# Mutating a nanobody against ribosomal protein uS15

A lone asparagine sits near the end of the last helix of small ribosomal subunit protein uS15 from Tropheryma whipplei. Its amide can both donate and accept hydrogen bonds, unlike the aliphatic side chains nearby. This protein is the target, and the binder is a 123-residue nanobody (VHH) with binding loops CDR1, CDR2 and CDR3.

Target sequence: MARKLDMDKGAIISEYGLSKGDTGSPEVQIALLTARIARLTQHLKEHSFDHHSRRGLMLMVGRRRRLLSYLHGVDVSRYRAILSNLGLRR

Starting nanobody: QLQLQESGPGLVKPSETLSLTCTVSGGSISTVLYFWGWIRQPPGKGLEWIGHINFMGIAKYNPSLENRVTISVDTSKNQFSLKLSSVTAADTAVYYCARTPITVINPDDFDYRGQGTLVTVSS

Structure prediction before any mutation:
Amino acid sequence: MARKLDMDKGAIISEYGLSKGDTGSPEVQIALLTARIARLTQHLKEHSFDHHSRRGLMLMVGRRRRLLSYLHGVDVSRYRAILSNLGLRR
Amino acid sequence: QLQLQESGPGLVKPSETLSLTCTVSGGSISTVLYFWGWIRQPPGKGLEWIGHINFMGIAKYNPSLENRVTISVDTSKNQFSLKLSSVTAADTAVYYCARTPITVINPDDFDYRGQGTLVTVSS
């Protein structure tokens, strides 16, 4: 969920959980995939013939693209915000 | 509990560089969930977003300031910083560091900020 929280300045109640297994909103899922893609991309620069990890990278990139397409269809403002905030589609 | 604390000189001479550091405690700066940013409030004016940086080290800046501003992160110290070059009296303001959830569309919306530090640009 992406909304401005109503609260005292300097503290906000958030609906996004940080618990293990919490998938959260499309934005959280895209951010998590982006972090994993970045880590795996760095790993593969150092271990270029790890074919299992390379296949995993391709699958994560595809999943992120599908989540972005979904977000684009439901709310273009959120789509544009997450692209800009994560530096995607330069 | 999360705390953000600004530090740096309160007085900067014109044409010099304003330099501030934000120390984050009670949470890690290295998280996908948040952006870490700087906002300021000049006397008698509203809040102005300066810029923010994400977990990958990618910064975005207010276009009106982008030629003078640099935001950076030091994950080992759990800190991020602001440098604003070639300051003038117009840069006198209360400066705040802030945390913004990645789901927020408006960049000057935040869920935590520091107490603020006044920086005066004066000869």

Every structure and binding outcome here is computed, and none comes from an experiment. Residues are numbered sequentially along each chain, without an antibody numbering scheme. Each round mutates the incumbent, the best design so far.

## Round 1: p.Ile102Met

With p.Ile102Met in CDR3, predicted affinity falls. A branched side chain becomes longer and more flexible, but neither version can be placed reliably on the target, so contacts cannot explain the loss. The starting design remains the incumbent.

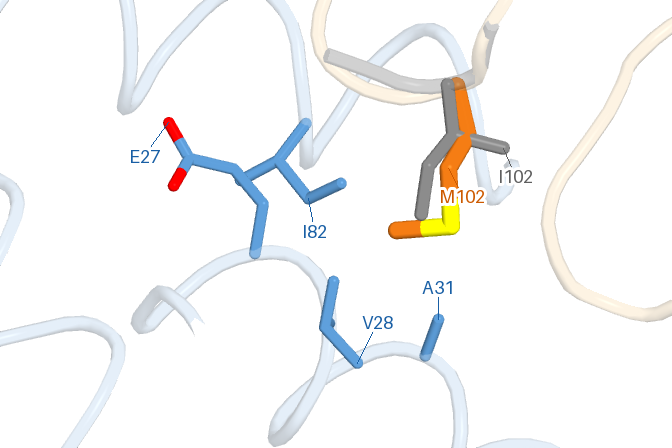
The p.Ile102Met site (old side chain gray, new orange) with target Glu27, Val28, Ala31 and Ile82 (blue), the old binder laid onto the new pose. Throughout, dashed lines are the polar contacts of just the one model drawn; only those that persist from model to model count as bonds in the text.

## Round 2: p.Thr103Ser and p.Asp111Pro

The CDR3 mutations p.Thr103Ser and p.Asp111Pro leave predicted affinity about level. One removes a methyl group, and the other trades a negative charge for a ring that restricts the backbone. The binding mode stays uncertain, and neither is kept.

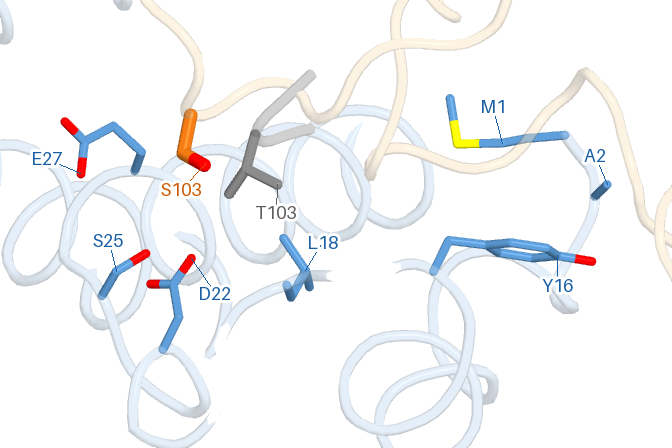
The p.Thr103Ser site with target Met1, Ala2, Tyr16, Leu18, Asp22, Ser25 and Glu27.

## Round 3: p.Thr31Asn and p.Val104Ser

When p.Thr31Asn in CDR1 joins p.Val104Ser in CDR3, predicted affinity rises. A credible pose emerges, in which binder Asn31 grazes target Tyr16 and the backbone of binder Ser104 hydrogen-bonds to target Asn85.

Because that bond uses the main chain, losing valine's bulk may matter more than gaining a hydroxyl, although the effects of the two mutations cannot be separated. Both enter the incumbent.

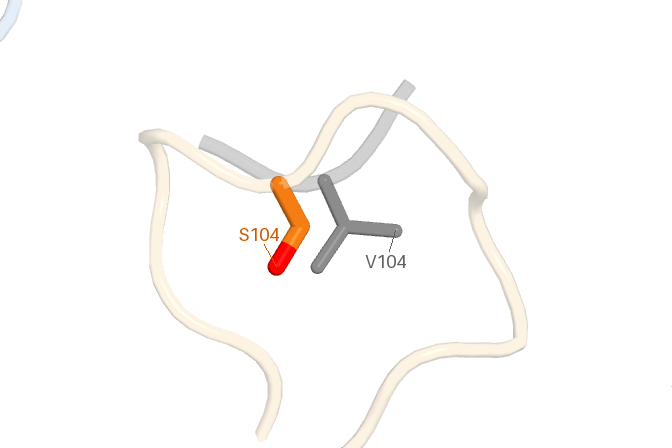
The p.Val104Ser site, with no target residue near enough to be drawn.

## Round 4: p.Met56Leu

After p.Met56Leu in CDR2, predicted affinity rises slightly. Methionine rests against target Thr34, whereas leucine makes light contact with Thr34, Ala38 and Leu86. A less flexible hydrophobic side chain may be easier to settle on this largely nonpolar helical patch. Leu56 is carried forward.

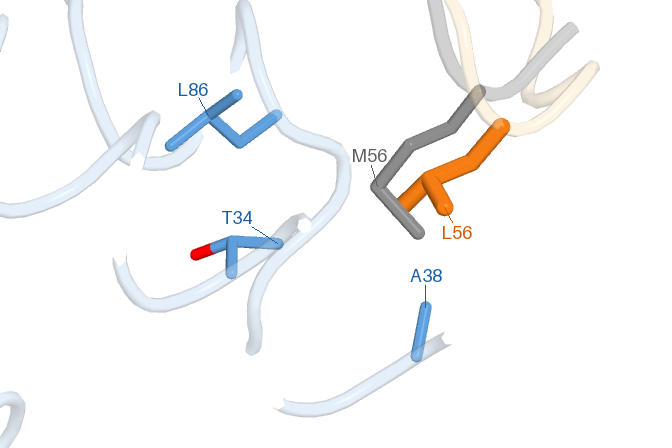
The p.Met56Leu site with target Thr34, Ala38 and Leu86.

## Round 5: p.Asn54Leu

The CDR2 mutation p.Asn54Leu makes predicted affinity fall sharply. Binder Asn54 hydrogen-bonds to the backbone of target Asn85, and with leucine there is no longer a dependable pose. Leucine is similar in size but its side chain cannot form that bond, which suggests that the amide helps locate the binder. The incumbent keeps Asn54.

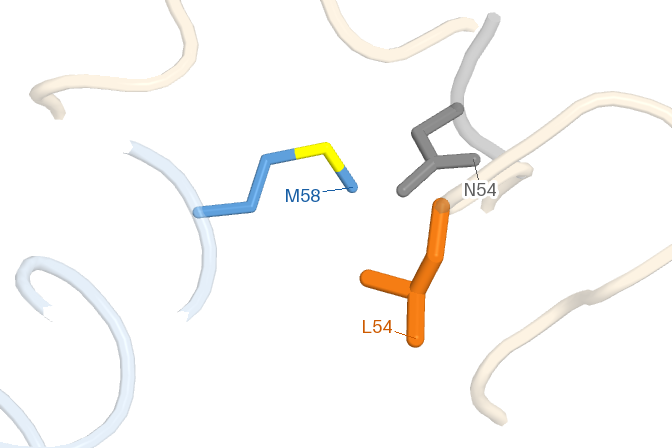
The p.Asn54Leu site with target Met58, the old binder laid onto the new pose.

## Round 6: p.Phe35Leu, p.Thr100Ile and p.Ser104Ala

Combining p.Phe35Leu in CDR1 with p.Thr100Ile and p.Ser104Ala in CDR3 brings a large rise in predicted affinity. Binder Leu35 lies against target Asn85, as phenylalanine does, and binder Ala104 preserves the backbone bond to that residue, showing that the serine hydroxyl is unnecessary for it. Position 100 has no lasting target contact in either form.

These unchanged partners do not explain the gain. Smaller side chains may fit better around Asn85, or isoleucine may support the loop, but no single mutation can take the credit. All three are kept.

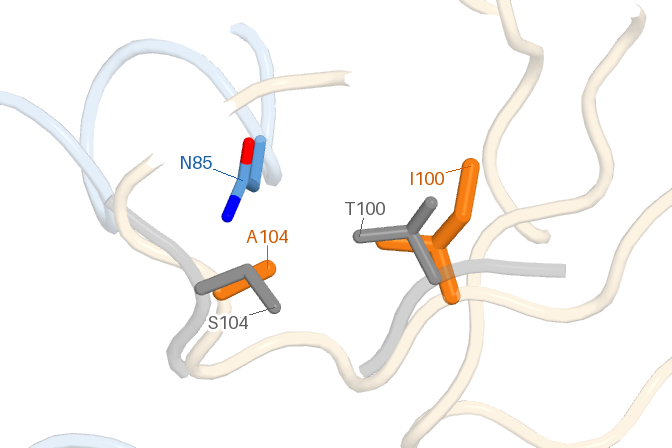
The p.Ser104Ala and p.Thr100Ile sites with target Asn85.

## Round 7: p.Asn54Tyr and p.Ala104Val

With p.Asn54Tyr in CDR2 and p.Ala104Val in CDR3, predicted affinity falls steeply. In the incumbent, Asn54 bonds to the backbone of target Asn85 and Leu86, while Ala104 bonds to target Asn85. The mutant adopts a different pose: its Tyr54 hydrogen-bonds to and leans on target Arg54, and its Val104 backbone bonds to target Arg65.

Both replacements add bulk, so one or both probably cannot fit around Asn85. New hydrogen bonds elsewhere need not compensate for those lost. The pair is discarded.

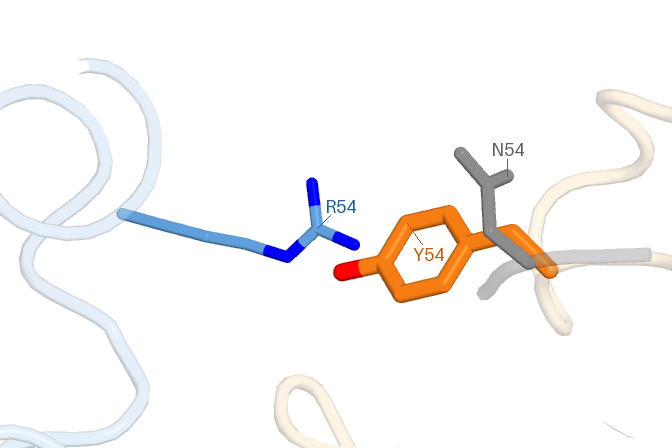
The p.Asn54Tyr site with target Arg54, the old binder laid onto the new pose.

## Round 8: p.Ile105Glu

Introducing p.Ile105Glu in CDR3 hardly moves predicted affinity. Isoleucine lies against target Arg78; glutamate instead hydrogen-bonds to Ser77 and contacts Ser77 and Ala81, with no salt bridge to the arginine evident.

Elsewhere, binder Ser28 reaches target Ala2 and binder Asn31 bonds to target Asp6, while binder Val32 and Leu33 lose target Tyr16 and Leu18. Gains and losses may cancel. Ile105 stays.

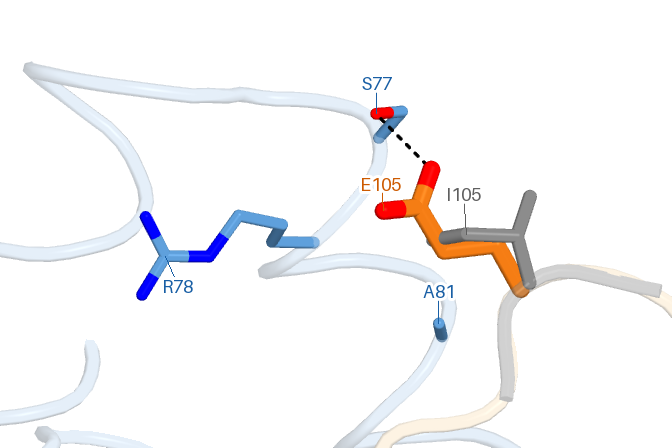
The p.Ile105Glu site with target Ser77, Arg78 and Ala81, the old binder laid onto the new pose.

## Round 9: p.Ile102Val and p.Ala104Gln

The CDR3 pair p.Ile102Val and p.Ala104Gln causes a large fall in predicted affinity. The incumbent's Ile102 nestles among target Ala31, Ile82, Asn85 and Leu86, and its backbone, like that of Ala104, bonds to Asn85. The mutant cannot be placed with confidence.

Valine may underfill the space between the helices, glutamine may crowd the backbone bonds, or both. The incumbent stands.

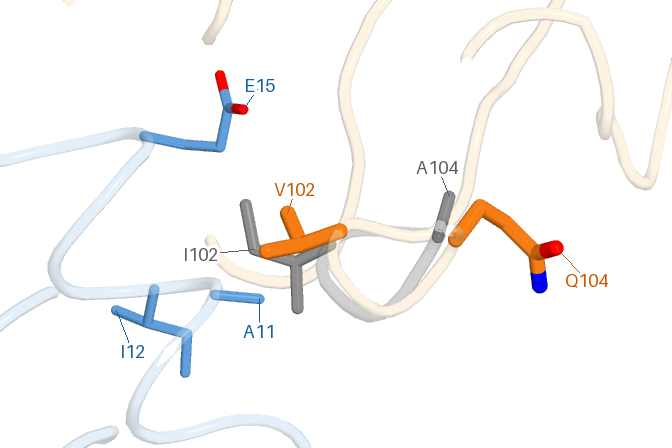
The p.Ile102Val and p.Ala104Gln sites with target Ala11, Ile12 and Glu15, the old binder laid onto the new pose.

## Round 10: p.Ile105Thr

After p.Ile105Thr in CDR3, predicted affinity is essentially unchanged. Threonine, branched like isoleucine but smaller and polar, keeps the contact with target Arg78 and adds Ala81. Together with the glutamate result, this suggests a tolerant position. The mutation is not retained.

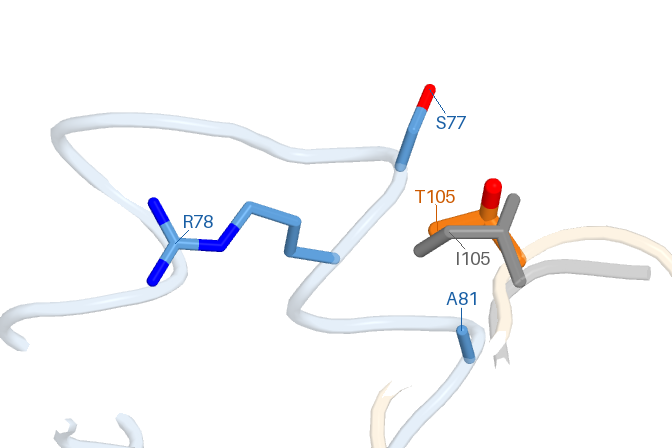
The p.Ile105Thr site with target Ser77, Arg78 and Ala81.

## Round 11: p.Leu33Tyr and p.Thr103Arg

With p.Leu33Tyr in CDR1 and p.Thr103Arg in CDR3, predicted affinity holds about steady. Binder Leu33 contacts target Tyr16, Leu18 and Val28; tyrosine keeps Val28, meets Ser14 and hydrogen-bonds to its backbone. Binder Arg103 rests on target Glu27 as threonine does, with no evident benefit from the opposite charges.

Binder Ser28 and Ser30 gain contact with target Asp8, but packing against target Tyr16, Thr34 and Ile82 is lost elsewhere. The trade appears even, and neither mutation is kept.

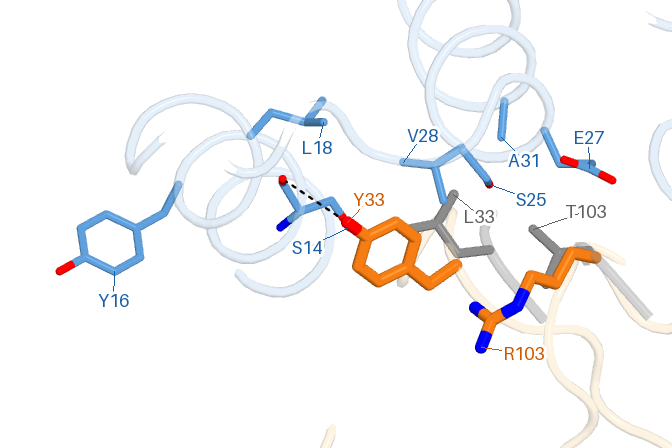
The p.Leu33Tyr and p.Thr103Arg sites with target Ser14, Tyr16, Leu18, Ser25, Glu27, Val28 and Ala31.

## Round 12: p.Leu35Asn, p.Ala59Thr and p.Asp108Leu

When p.Leu35Asn in CDR1, p.Ala59Thr in CDR2 and p.Asp108Leu in CDR3 arrive together, predicted affinity falls. Binder position 35 exchanges packing against target Asn85 for a hydrogen bond to its backbone, while binder Asn54 loses its own bond there. Binder Ile102 gains target Glu27 but loses Leu86.

The two binder asparagines may compete for the same backbone. Positions 59 and 108 make no persistent target contact before or after, though indirect effects remain possible. All three mutations are dropped.

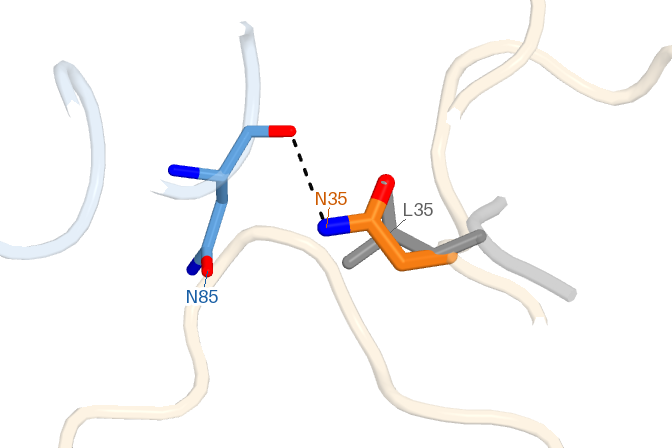
The p.Leu35Asn site with target Asn85.

## Round 13: p.Leu56Asp and p.Ile100Thr

Pairing p.Leu56Asp in CDR2 with p.Ile100Thr in CDR3 makes predicted affinity fall a long way. Binder Leu56 skims target Thr34, Ala38 and Leu86, whereas the mutant has no well-defined pose. Placing a carboxylate against that patch probably costs hydration without supplying a charged partner. The reversion at 100 may also contribute, although Ile100 has no steady contact with the target. The incumbent is unchanged.

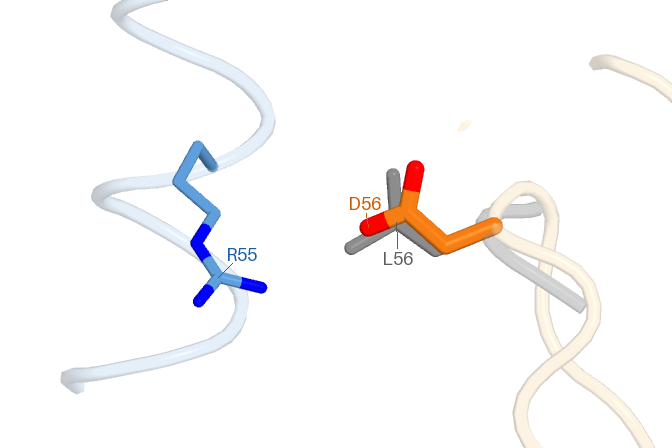
The p.Leu56Asp site with target Arg55, the old binder laid onto the new pose.

## Round 14: p.Leu56Phe and p.Ile58Leu

With the CDR2 mutations p.Leu56Phe and p.Ile58Leu, predicted affinity rises. Where Leu56 makes only glancing contacts, Phe56 presses against target Thr34, Ala35 and Ala38. Their short side chains plausibly leave room for a broad ring to lie along the helix. Binder position 58 goes from packing against target Gly87 to brushing Ser84 and Gly87.

The pose also shifts. Binder Val32 exchanges target Tyr16 for Leu32, and binder Lys60 bonds to target Ser84. Binder Leu33 loses target Leu18, and binder Asn54 loses its bond to target Leu86. The ring is an attractive explanation, but it is not tested alone. Both mutations join the incumbent.

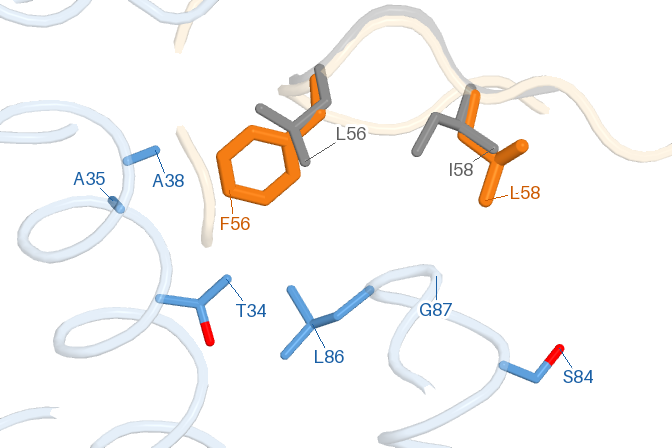
The p.Leu56Phe and p.Ile58Leu sites with target Thr34, Ala35, Ala38, Ser84, Leu86 and Gly87, the old binder laid onto the new pose.

## Round 15: p.Ser30Leu

The CDR1 mutation p.Ser30Leu leaves predicted affinity much the same. Serine just reaches target Asp8 and Gly10, while leucine settles against Ile12. As the pose shifts, binder Asn54 regains the backbone of target Leu86, and binder Phe55 and Phe56 meet target Ile13 and Met7. Binder Lys60 loses its bond to target Ser84, perhaps offsetting the added packing. Ser30 stays.

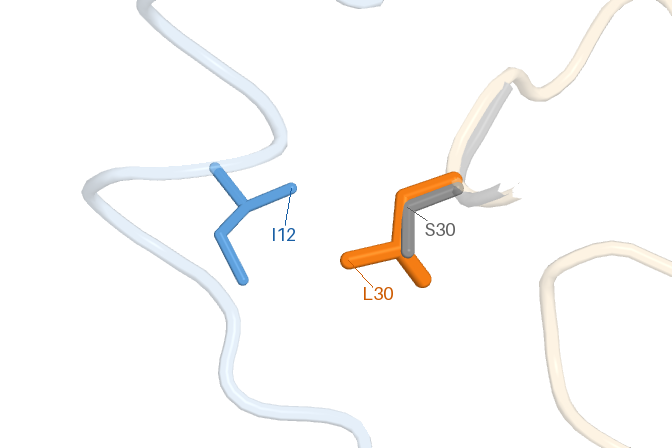
The p.Ser30Leu site with target Ile12, the old binder laid onto the new pose.

## The resulting design

The round 14 design is the best overall. Relative to the start it carries p.Thr31Asn, p.Phe35Leu, p.Met56Phe, p.Ile58Leu, p.Thr100Ile and p.Val104Ala. Its predicted affinity is far higher, and its interface is modelled with confidence.

Final nanobody: QLQLQESGPGLVKPSETLSLTCTVSGGSISNVLYLWGWIRQPPGKGLEWIGHINFFGLAKYNPSLENRVTISVDTSKNQFSLKLSSVTAADTAVYYCARIPITAINPDDFDYRGQGTLVTVSS

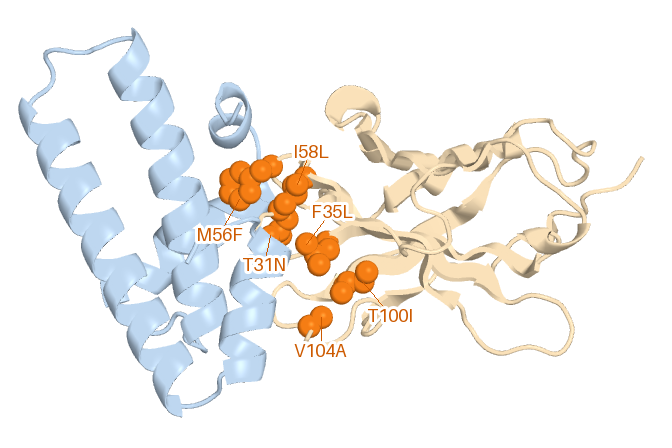
The whole final complex, with the target pale blue, the binder pale orange and side chains that differ from the start as orange spheres.

## What this target wants from a binder

The predictions favor a binder that surrounds target Asn85. On the nanobody, that means an amide at 54 to bond to the target backbone, leucine at 35 for packing, and main-chain hydrogen bonds from 102 and 104. Isoleucine at 102 also spans the neighboring helices. A small residue appears to suit 104, although that position never changes alone.

Around this center, the models favor hydrophobic cover for the target helix running through Val28 to Ala38, supplied by binder Val32, Leu33 and Phe56. Binder Phe55 adds packing against target Ala11, and binder Lys60 a polar link to target Ser84. Binder positions 30, 33, 103 and 105 accept the alternatives tried without a clear predicted gain.

The predictions argue against replacing binder Asn54 with a hydrophobic or aromatic residue and, less clearly, against methionine at 102. More tentatively, because these mutations come in combinations, they disfavor a shorter side chain at 102, a bulkier one at 104, a competing amide at 35 and a negative charge at 56.